Student: The target is a DNA-binding protein from Geobacteraceae: MKPETVEWVDKADADLDTAKREVAIVESPNYDAVCFHSQQCAEKYLKAVMVEDGLRVPRIHDLEALLNLLTSQHPELQKVIHLARILSAMAVEVRYPGMTADEDDAEESVRAAVAIREVVRVVFGC

The starting nanobody, numbered sequentially along its chain, is: DVQLQESGGGLVQAGGSLRLSCAASGSLGIILRRGWWRQAPGKEREFVARINYQGLIKLADSVKGRFTISIDSAENTLALQMNRLKPEDTAVYYCFARGLLRYWGQGTQVTVSS

Backbone model:
């Protein structure tokens, strides 16, 4: 992997670590933050693929839009479209007043982020 | 405009069984999980059971071994099988769906007599 690609992966892994720590908190966890950092992990992994391919990294947060830019070169990424939609649905909720993530939202966001990461790691030959 | 409709509530003696069902009157779109909550008089609404889009099930500790949650995929209806019912299970039971938004049913009364 290129040095810049490694930096994107390291930042993505830091987001997932933050989400995993927060979801494990017993008293007053911030489930909105868990969903946010889970989505950020997936976003940064997809952007890491773009960097490794020599593409410009767009200012896009929509995971499905990012995947649509990558699936012609990396057809295995089709497998994670449903996970990207799940992460987006949960992350959209936390943008609006009166909509707060619950524990199930947070746990499923972490699972989806982990699953997306594993597929991207196959793309990198890990 | 989507509405959830519960059915199957009623009066039953302790030790008895009931089966609740929940149907949606429209398209929920993407559904992340569906479940049941209940509210006894003078108490806050409490979690009972849920099943997510992968089929993973959670049950409240108070109902484990007695309640079973399922989805009839042919009819896309949510069910709660309640066995060995106790007076403390007396509550209004609410169907719940989590998609992009949260959807709640109107509730169905379950009364367990001693």
């Amino acid at each position: 992997m290129k040095p810049e690609t490694v930096e994107w992966v390291d930042k993505a892994d830091a987001d997932l670590d933050t989400a995993k720590r927060e979801v494990a908190i017993v008293e007053s966890p911030n489930y909105d933050a868990v969903c946010f950092h889970s989505q950020q992990c997936a976003e940064k992994y997809l952007k890491a693929v773009m960097v490794e391919d020599g593409l410009r990294v767009p200012r896009i947060h929509d995971l499905e839009a990012l995947l649509n830019l990558l699936t012609s070169q990396h057809p295995e990424l089709q497998k994670v479209i449903h996970l990207a939609r799940i992460l987006s649905a949960m992350a959209v909720e936390v943008r609006y007043p009166g909509m707060t993530a619950d524990e199930d939202d947070a746990e499923e966001s972490v699972r989806a982020a982990v699953a997306i990461r594993e597929v991207v790691r196959v793309v990198f030959g890990c | 405009d989507v509405q959830l409709q519960e059915s199957g509530g009623g009066l039953v003696q302790a030790g008895g069984s009931l089966r609740l069902s929940c149907a949606a009157s429209g398209s929920l779109g993407i559904i992340l999980r569906r479940g049941w909550w209940r509210q006894a008089p003078g108490k806050e609404r409490e979690f009972v059971a849920r099943i997510n889009y992968q089929g993973l099930i959670k049950l409240a500790d108070s109902v484990k071994g007695r309640f079973t949650i399922s989805i009839d995929s042919a009819e896309n209806t949510l069910a709660l099988q309640m066995n060995r019912l106790k007076p403390e299970d007396t509550a209004v039971y609410y169907c719940f769906a989590r998609g992009l938004l949260r959807y709640w049913g109107q509730g169905t009364q379950v009364t367990v007599s001693s």

Tutor: Every structure and every effect on binding here is a computer prediction, not a measurement.

Student: The first step is R98F. In the binder's CDR3, Arg98 forms salt bridges with the target's Glu93 and Asp105. Is the variant predicted to bind better, worse, or the same as the starting design?

Tutor: Worse, and it has no reliable docked position. Phenylalanine cannot pair with those acids, which probably explains the loss. The starting design remains the running best.

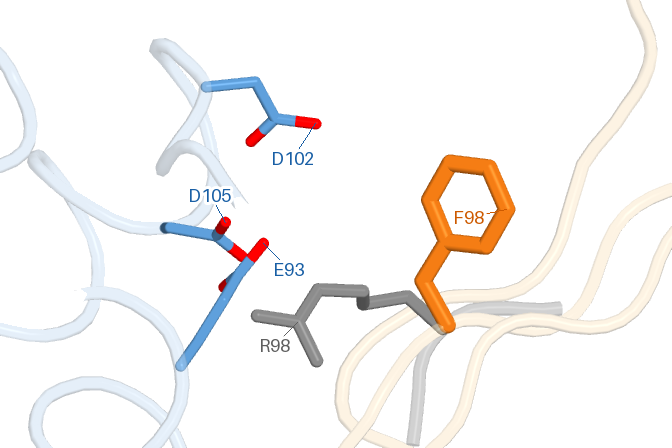
R98F laid onto the earlier pose, with the old side chain gray, the new one orange, and target Glu93, Asp102 and Asp105 blue. These views use one predicted model apiece and draw its polar contacts as dashes; the text follows the consensus of the predictions, so the two can differ.

Student: Next come L32I, R33K and N52K together. In CDR1, Leu32 rests against target Ile86 and Met90, and Arg33 pairs with target Asp102, Asp104, Asp105 and Glu108. In CDR2, Asn52 hydrogen-bonds to that same Glu108. Is the variant likely to gain or lose affinity?

Tutor: Likely to lose it. Its placement is too uncertain to read contacts from, and no single mutation can be blamed.

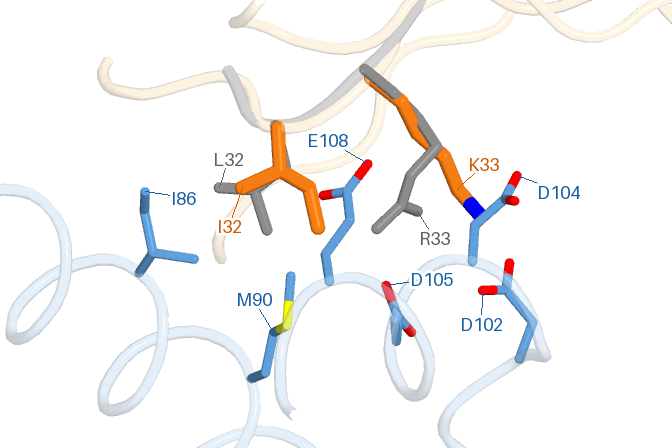
R33K and L32I laid onto the earlier pose, near target Ile86, Met90, Asp102, Asp104, Asp105 and Glu108.

Student: R98Y again replaces the arginine that bridges target Glu93 and Asp105. Is predicted binding better, or not?

Tutor: Not. It's worse, with no trustworthy pose. Tyrosine's hydroxyl can form hydrogen bonds, but apparently cannot stand in for a positive charge.

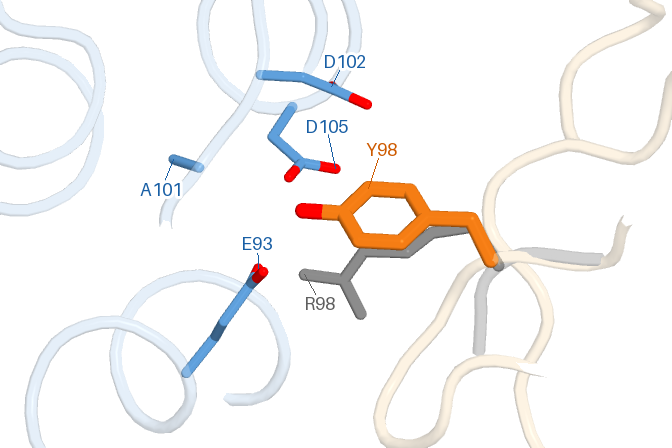
R98Y overlaid on the earlier pose, beside target Glu93, Asp102 and Asp105.

Student: Binder Arg102, in CDR3, hydrogen-bonds to the backbone of target Thr100 and pairs with target Asp105. How would you describe the impact of R102E on binding?

Tutor: Negative, most likely. The modelled complex becomes uncertain, plausibly because the glutamate brings a negative charge up to an acidic surface.

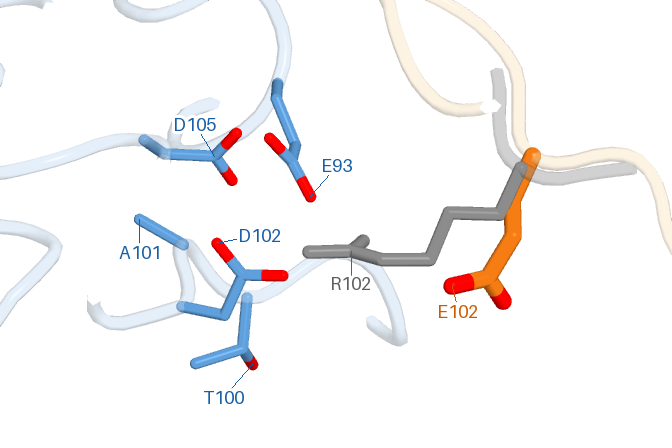
R102E overlaid on the earlier pose, among target Glu93, Thr100, Asp102 and Asp105.

Student: R98H puts histidine in place of the arginine paired with target Glu93 and Asp105. Which direction does predicted binding move?

Tutor: Downward, again without a dependable pose. Histidine is shorter and mostly uncharged at neutral pH. Taken with phenylalanine and tyrosine, it suggests this position needs arginine's charge, and perhaps its reach.

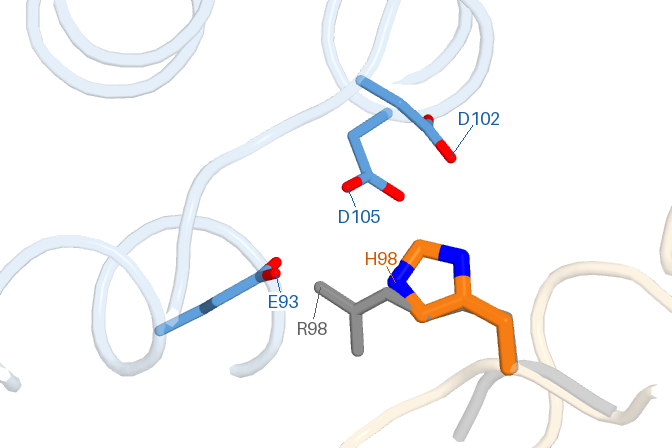
R98H laid onto the earlier pose, with target Glu93, Asp102 and Asp105.

Student: Lys58, in CDR2, makes salt bridges to target Asp104 and Glu107. Is K58H expected to be affinity-enhancing or affinity-reducing?

Tutor: Expected to be reducing. No clear binding arrangement emerges, so I can only infer that these acids also prefer a fully charged partner.

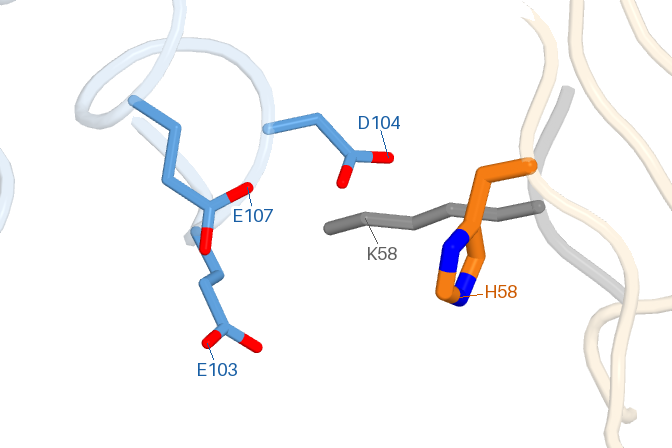
K58H with target Glu103, Asp104 and Glu107.

Student: Leu100, in CDR3, sits against target Ala89. Is L100G predicted to be better, worse, or the same as the running best?

Tutor: About the same, so it is not kept. Gly100 only grazes target Glu93, while binder Ile30 and Tyr53 gain packing against target Arg85 and Glu108, respectively. Perhaps the leucine contributes little, or those contacts compensate.

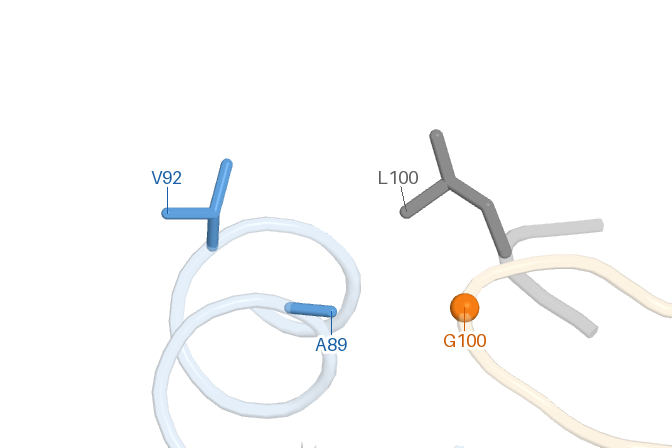
L100G with target Ala89 and Val92.

Student: This step combines I30L, R50Y and R102K. Ile30, in CDR1, brushes target Arg85 and Ile86. Arg50, in CDR2, pairs with target Asp104, and binder Arg102 holds target Thr100 and Asp105. Is affinity likely to rise or fall?

Tutor: Likely neither; predicted affinity roughly holds, and the running best stands. Leu30 lies against target Arg85, Tyr50 packs against and hydrogen-bonds to target Asp104, and Lys102 pairs with target Asp102. Binder Arg33 loses its bridge to target Asp104, and binder Asn52 its bond to target Glu108. Gains and losses may cancel.

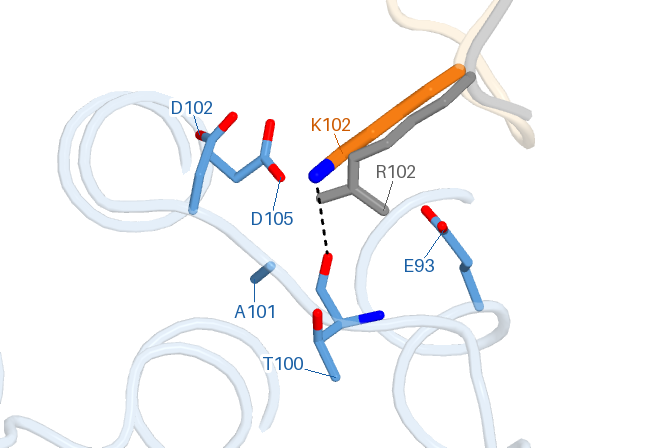
R102K with target Glu93, Thr100, Asp102 and Asp105.

Student: L100R replaces the leucine lying against target Ala89. Is binding better in the prediction, or not?

Tutor: Better, yes, and this becomes the running best. Arg100 forms a salt bridge with target Glu93, while binder Arg98 loses its own bridge to that acid. Binder Ile30 and Arg33 gain packing against target Arg85 and Glu108, respectively. Extra positive charge plausibly suits this acidic neighborhood, offering something leucine and glycine cannot.

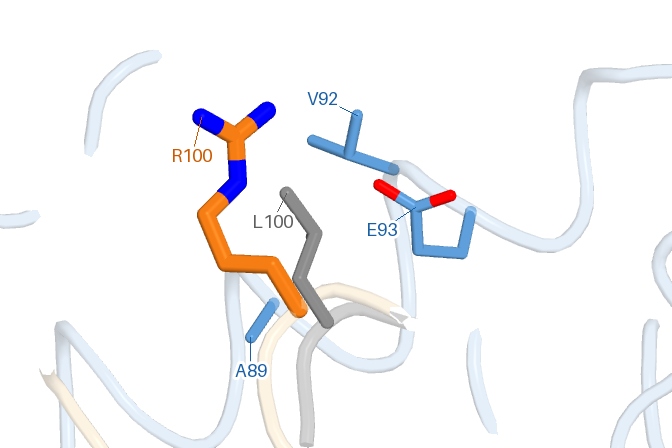
L100R with target Ala89, Val92 and Glu93.

Student: With L100R carried forward, L32V shortens the side chain touching target Ile86 and Met90. How would you describe its predicted impact?

Tutor: Positive, most likely, so L32V joins the running best. Val32 touches the same hydrophobic residues. Binder Arg33 loses packing against target Asp105 and Glu108, and binder Arg100 loses its bridge to target Glu93. Valine may fit more comfortably, but the contacts don't explain the gain.

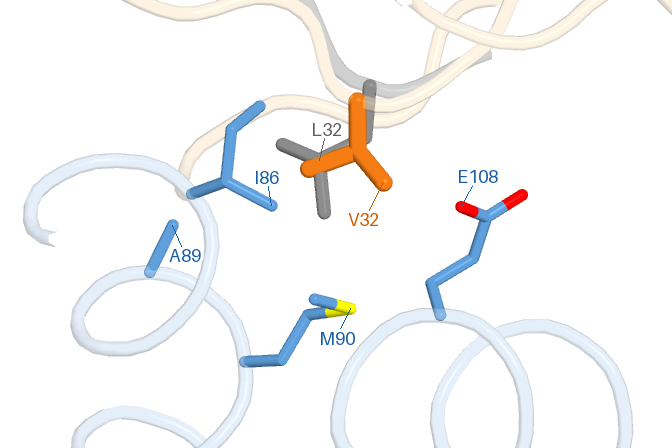
L32V with target Ile86, Ala89, Met90 and Glu108.

Student: Binder Ile30 now nestles against target His82, Arg85 and Ile86. Which direction does modelled binding move with I30V?

Tutor: Nowhere much; it stays about flat, and Ile30 remains. Val30 keeps the contacts with target Arg85 and Ile86, which suggests that reaching His82 matters little.

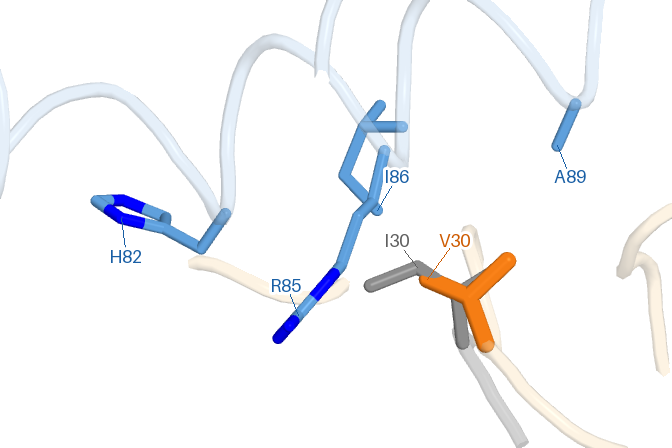
I30V with target His82, Arg85 and Ile86.

Student: Binder Arg102 currently bonds to the backbone of target Thr100 and pairs with target Asp102 and Asp105. Is R102K alone expected to enhance or reduce affinity?

Tutor: Expected to do neither, so the arginine stays. Lys102 keeps the links to target Thr100 and Asp102 but not Asp105, and binder Arg100 settles against target Ala89. Since glutamate fares worse here, positive charge seems to matter more than which residue supplies it.

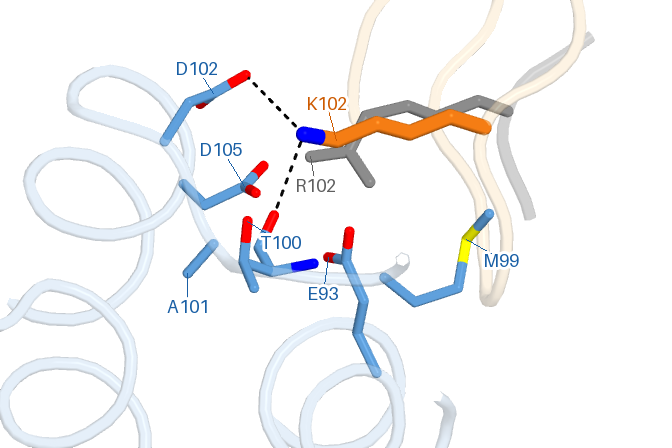
R102K beside target Glu93, Thr100, Asp102 and Asp105.

Student: Binder Arg33 bridges target Asp102, Asp104 and Asp105, also packing against Asp104. Is R33F predicted to bind better, worse, or the same as the running best?

Tutor: Far worse, and the binder can no longer be placed with confidence. A nonpolar ring would leave that cluster of aspartates without its central positive partner, which is the probable cause.

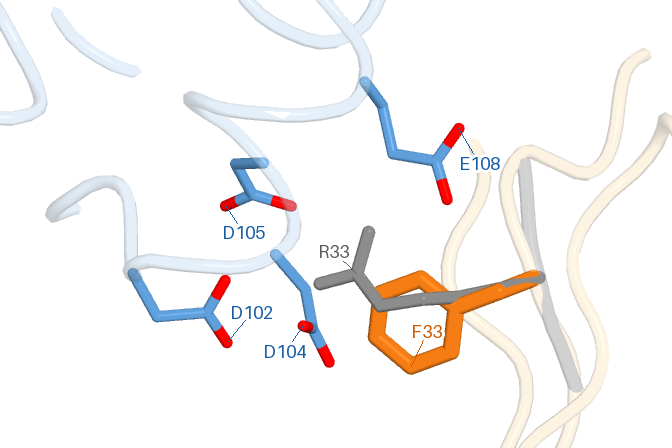
R33F overlaid on the earlier pose, among target Asp102, Asp104, Asp105 and Glu108.

Student: In the running best, Asn52 only skims target Glu108 and Arg111. Is N52V likely to gain or lose affinity?

Tutor: Likely to lose, and the predicted loss is large. Val52 presses against target Glu108, and binder Tyr53 loses contact with target Leu83. A branched, nonpolar side chain may crowd the glutamate and shield it from water without offering a hydrogen bond.

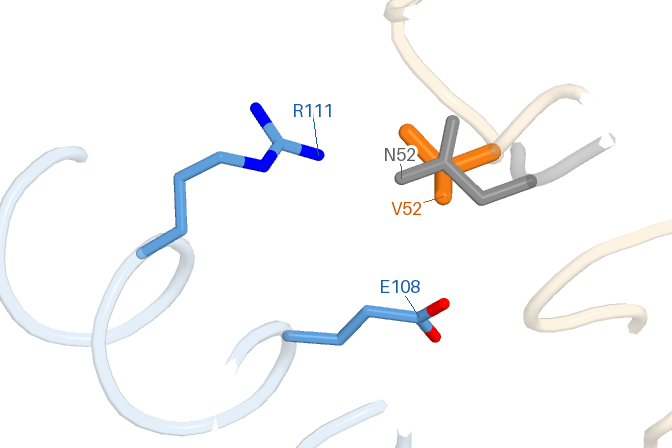
N52V with target Glu108 and Arg111.

Student: Binder Arg50 lies against target Asp104 and forms a salt bridge with it. Is computed binding better after R50E, or not?

Tutor: Not. It's far worse. Glu50 puts a negative charge close to that aspartate. Binder Lys58 gains a bridge to target Asp104, but the repulsion seems to outweigh it.

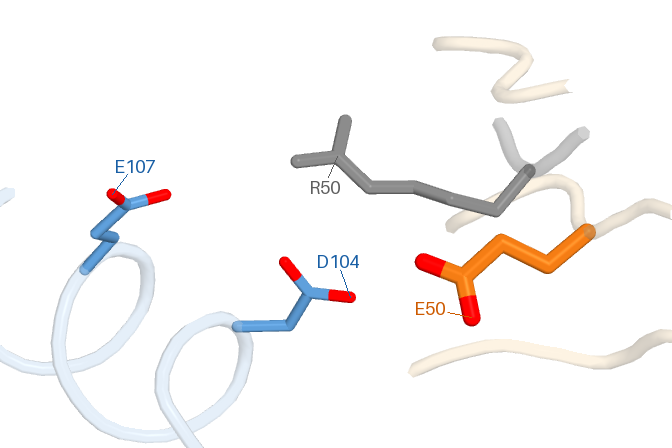
R50E with target Asp104 and Glu107.

Student: I30E puts an acid where isoleucine contacts target His82, Arg85 and Ile86. What is its impact on predicted binding?

Tutor: Negative, most likely. Glu30 still touches target His82 and Arg85, and even forms a salt bridge with the arginine. However, it stops packing against target Ile86, and binder Arg102 loses its bridge to target Asp102. Nonpolar character may be worth more here than a new ion pair.

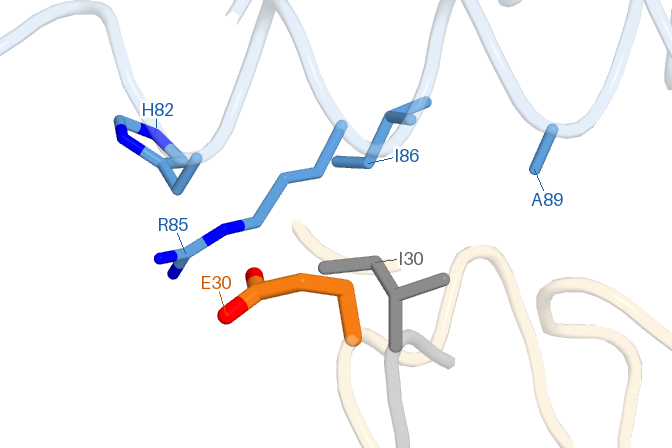
I30E with target His82, Arg85 and Ile86.

Student: Now V32A, N52Y and R102K come together. Val32 touches target Ile86 and Met90, Asn52 grazes target Glu108 and Arg111, and Arg102 engages target Thr100, Asp102 and Asp105. Which way does predicted binding move?

Tutor: Downward. Ala32 keeps target Ile86 but loses Met90, Tyr52 lies against target Glu108 and Arg111, and Lys102 keeps the salt bridges without the backbone bond. Binder Arg33 gains packing against target Asp105 but loses its bridge to Asp104. Alanine may be too small or tyrosine too bulky, though neither is isolated. R102K alone makes little difference.

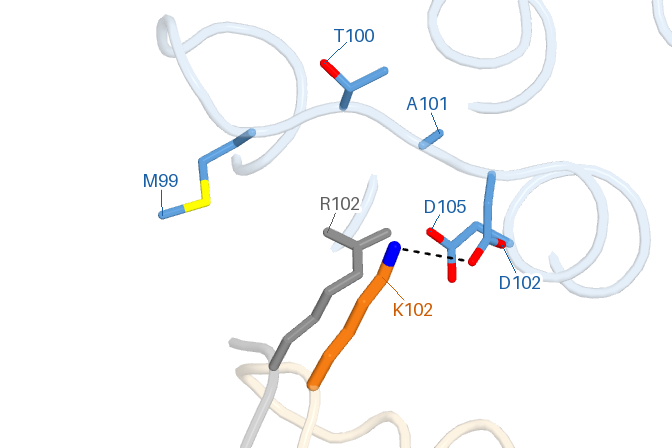
R102K with target Thr100, Asp102 and Asp105.

Student: R50N, N52S and Q54D all fall in CDR2. Arg50 packs and pairs with target Asp104, Asn52 lightly contacts target Glu108 and Arg111, and Gln54 just reaches that Arg111. Is the combination expected to enhance or reduce affinity?

Tutor: Expected to enhance it greatly, making this the running best. Asn50 hydrogen-bonds to target Asp104, Ser52 touches and hydrogen-bonds to target Glu108, and Asp54 forms a salt bridge with target Arg111. Binder Arg33 and Tyr53 gain packing against target Glu108, and Tyr53 also bonds to its backbone. Shorter polar side chains may let the loop sit closer, but the credit belongs to the set.

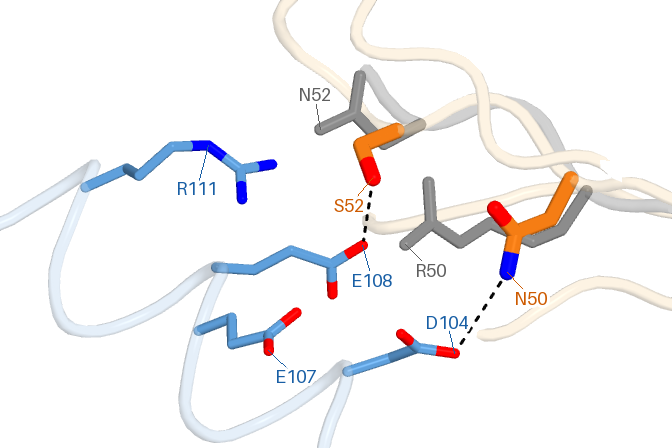
N52S and R50N with target Asp104, Glu107, Glu108 and Arg111.

Student: Which design is best overall?

Tutor: The one carrying L32V, R50N, N52S, Q54D and L100R. It has a confidently modelled interface and is predicted to bind far better than the start: DVQLQESGGGLVQAGGSLRLSCAASGSLGIIVRRGWWRQAPGKEREFVANISYDGLIKLADSVKGRFTISIDSAENTLALQMNRLKPEDTAVYYCFARGRLRYWGQGTQVTVSS

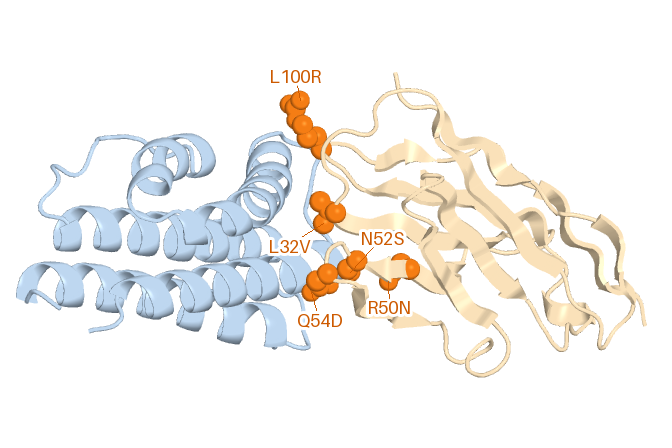
The whole final complex, with the target pale blue, the binder pale orange, and side chains that differ from the start as orange spheres.

Student: So what does this target want from a binder?

Tutor: The predictions favor positive side chains facing its acids. Binder Arg33 meets target Asp102, Asp104, Asp105 and Glu108, binder Lys58 meets target Asp104 and Glu107, and binder Arg98 and Arg102 meet target Glu93 and Asp105. Lysine also serves at binder position 102. Arginine is favored at 100, although it ends up against target Ala89 without a salt bridge.

They also favor modest aliphatic side chains in CDR1: isoleucine or valine at 30 against target Arg85 and Ile86, and valine at 32 against target Ile86 and Met90. In CDR2, they favor Asn50, Ser52 and Asp54 together, facing target Asp104, Glu108 and Arg111, respectively, while binder Tyr53 packs against target Leu83, Ile86, Glu108 and Ala112.

On the binder, they argue against uncharged rings at 33, 58 and 98, acids at 30, 50 and 102, and valine at 52.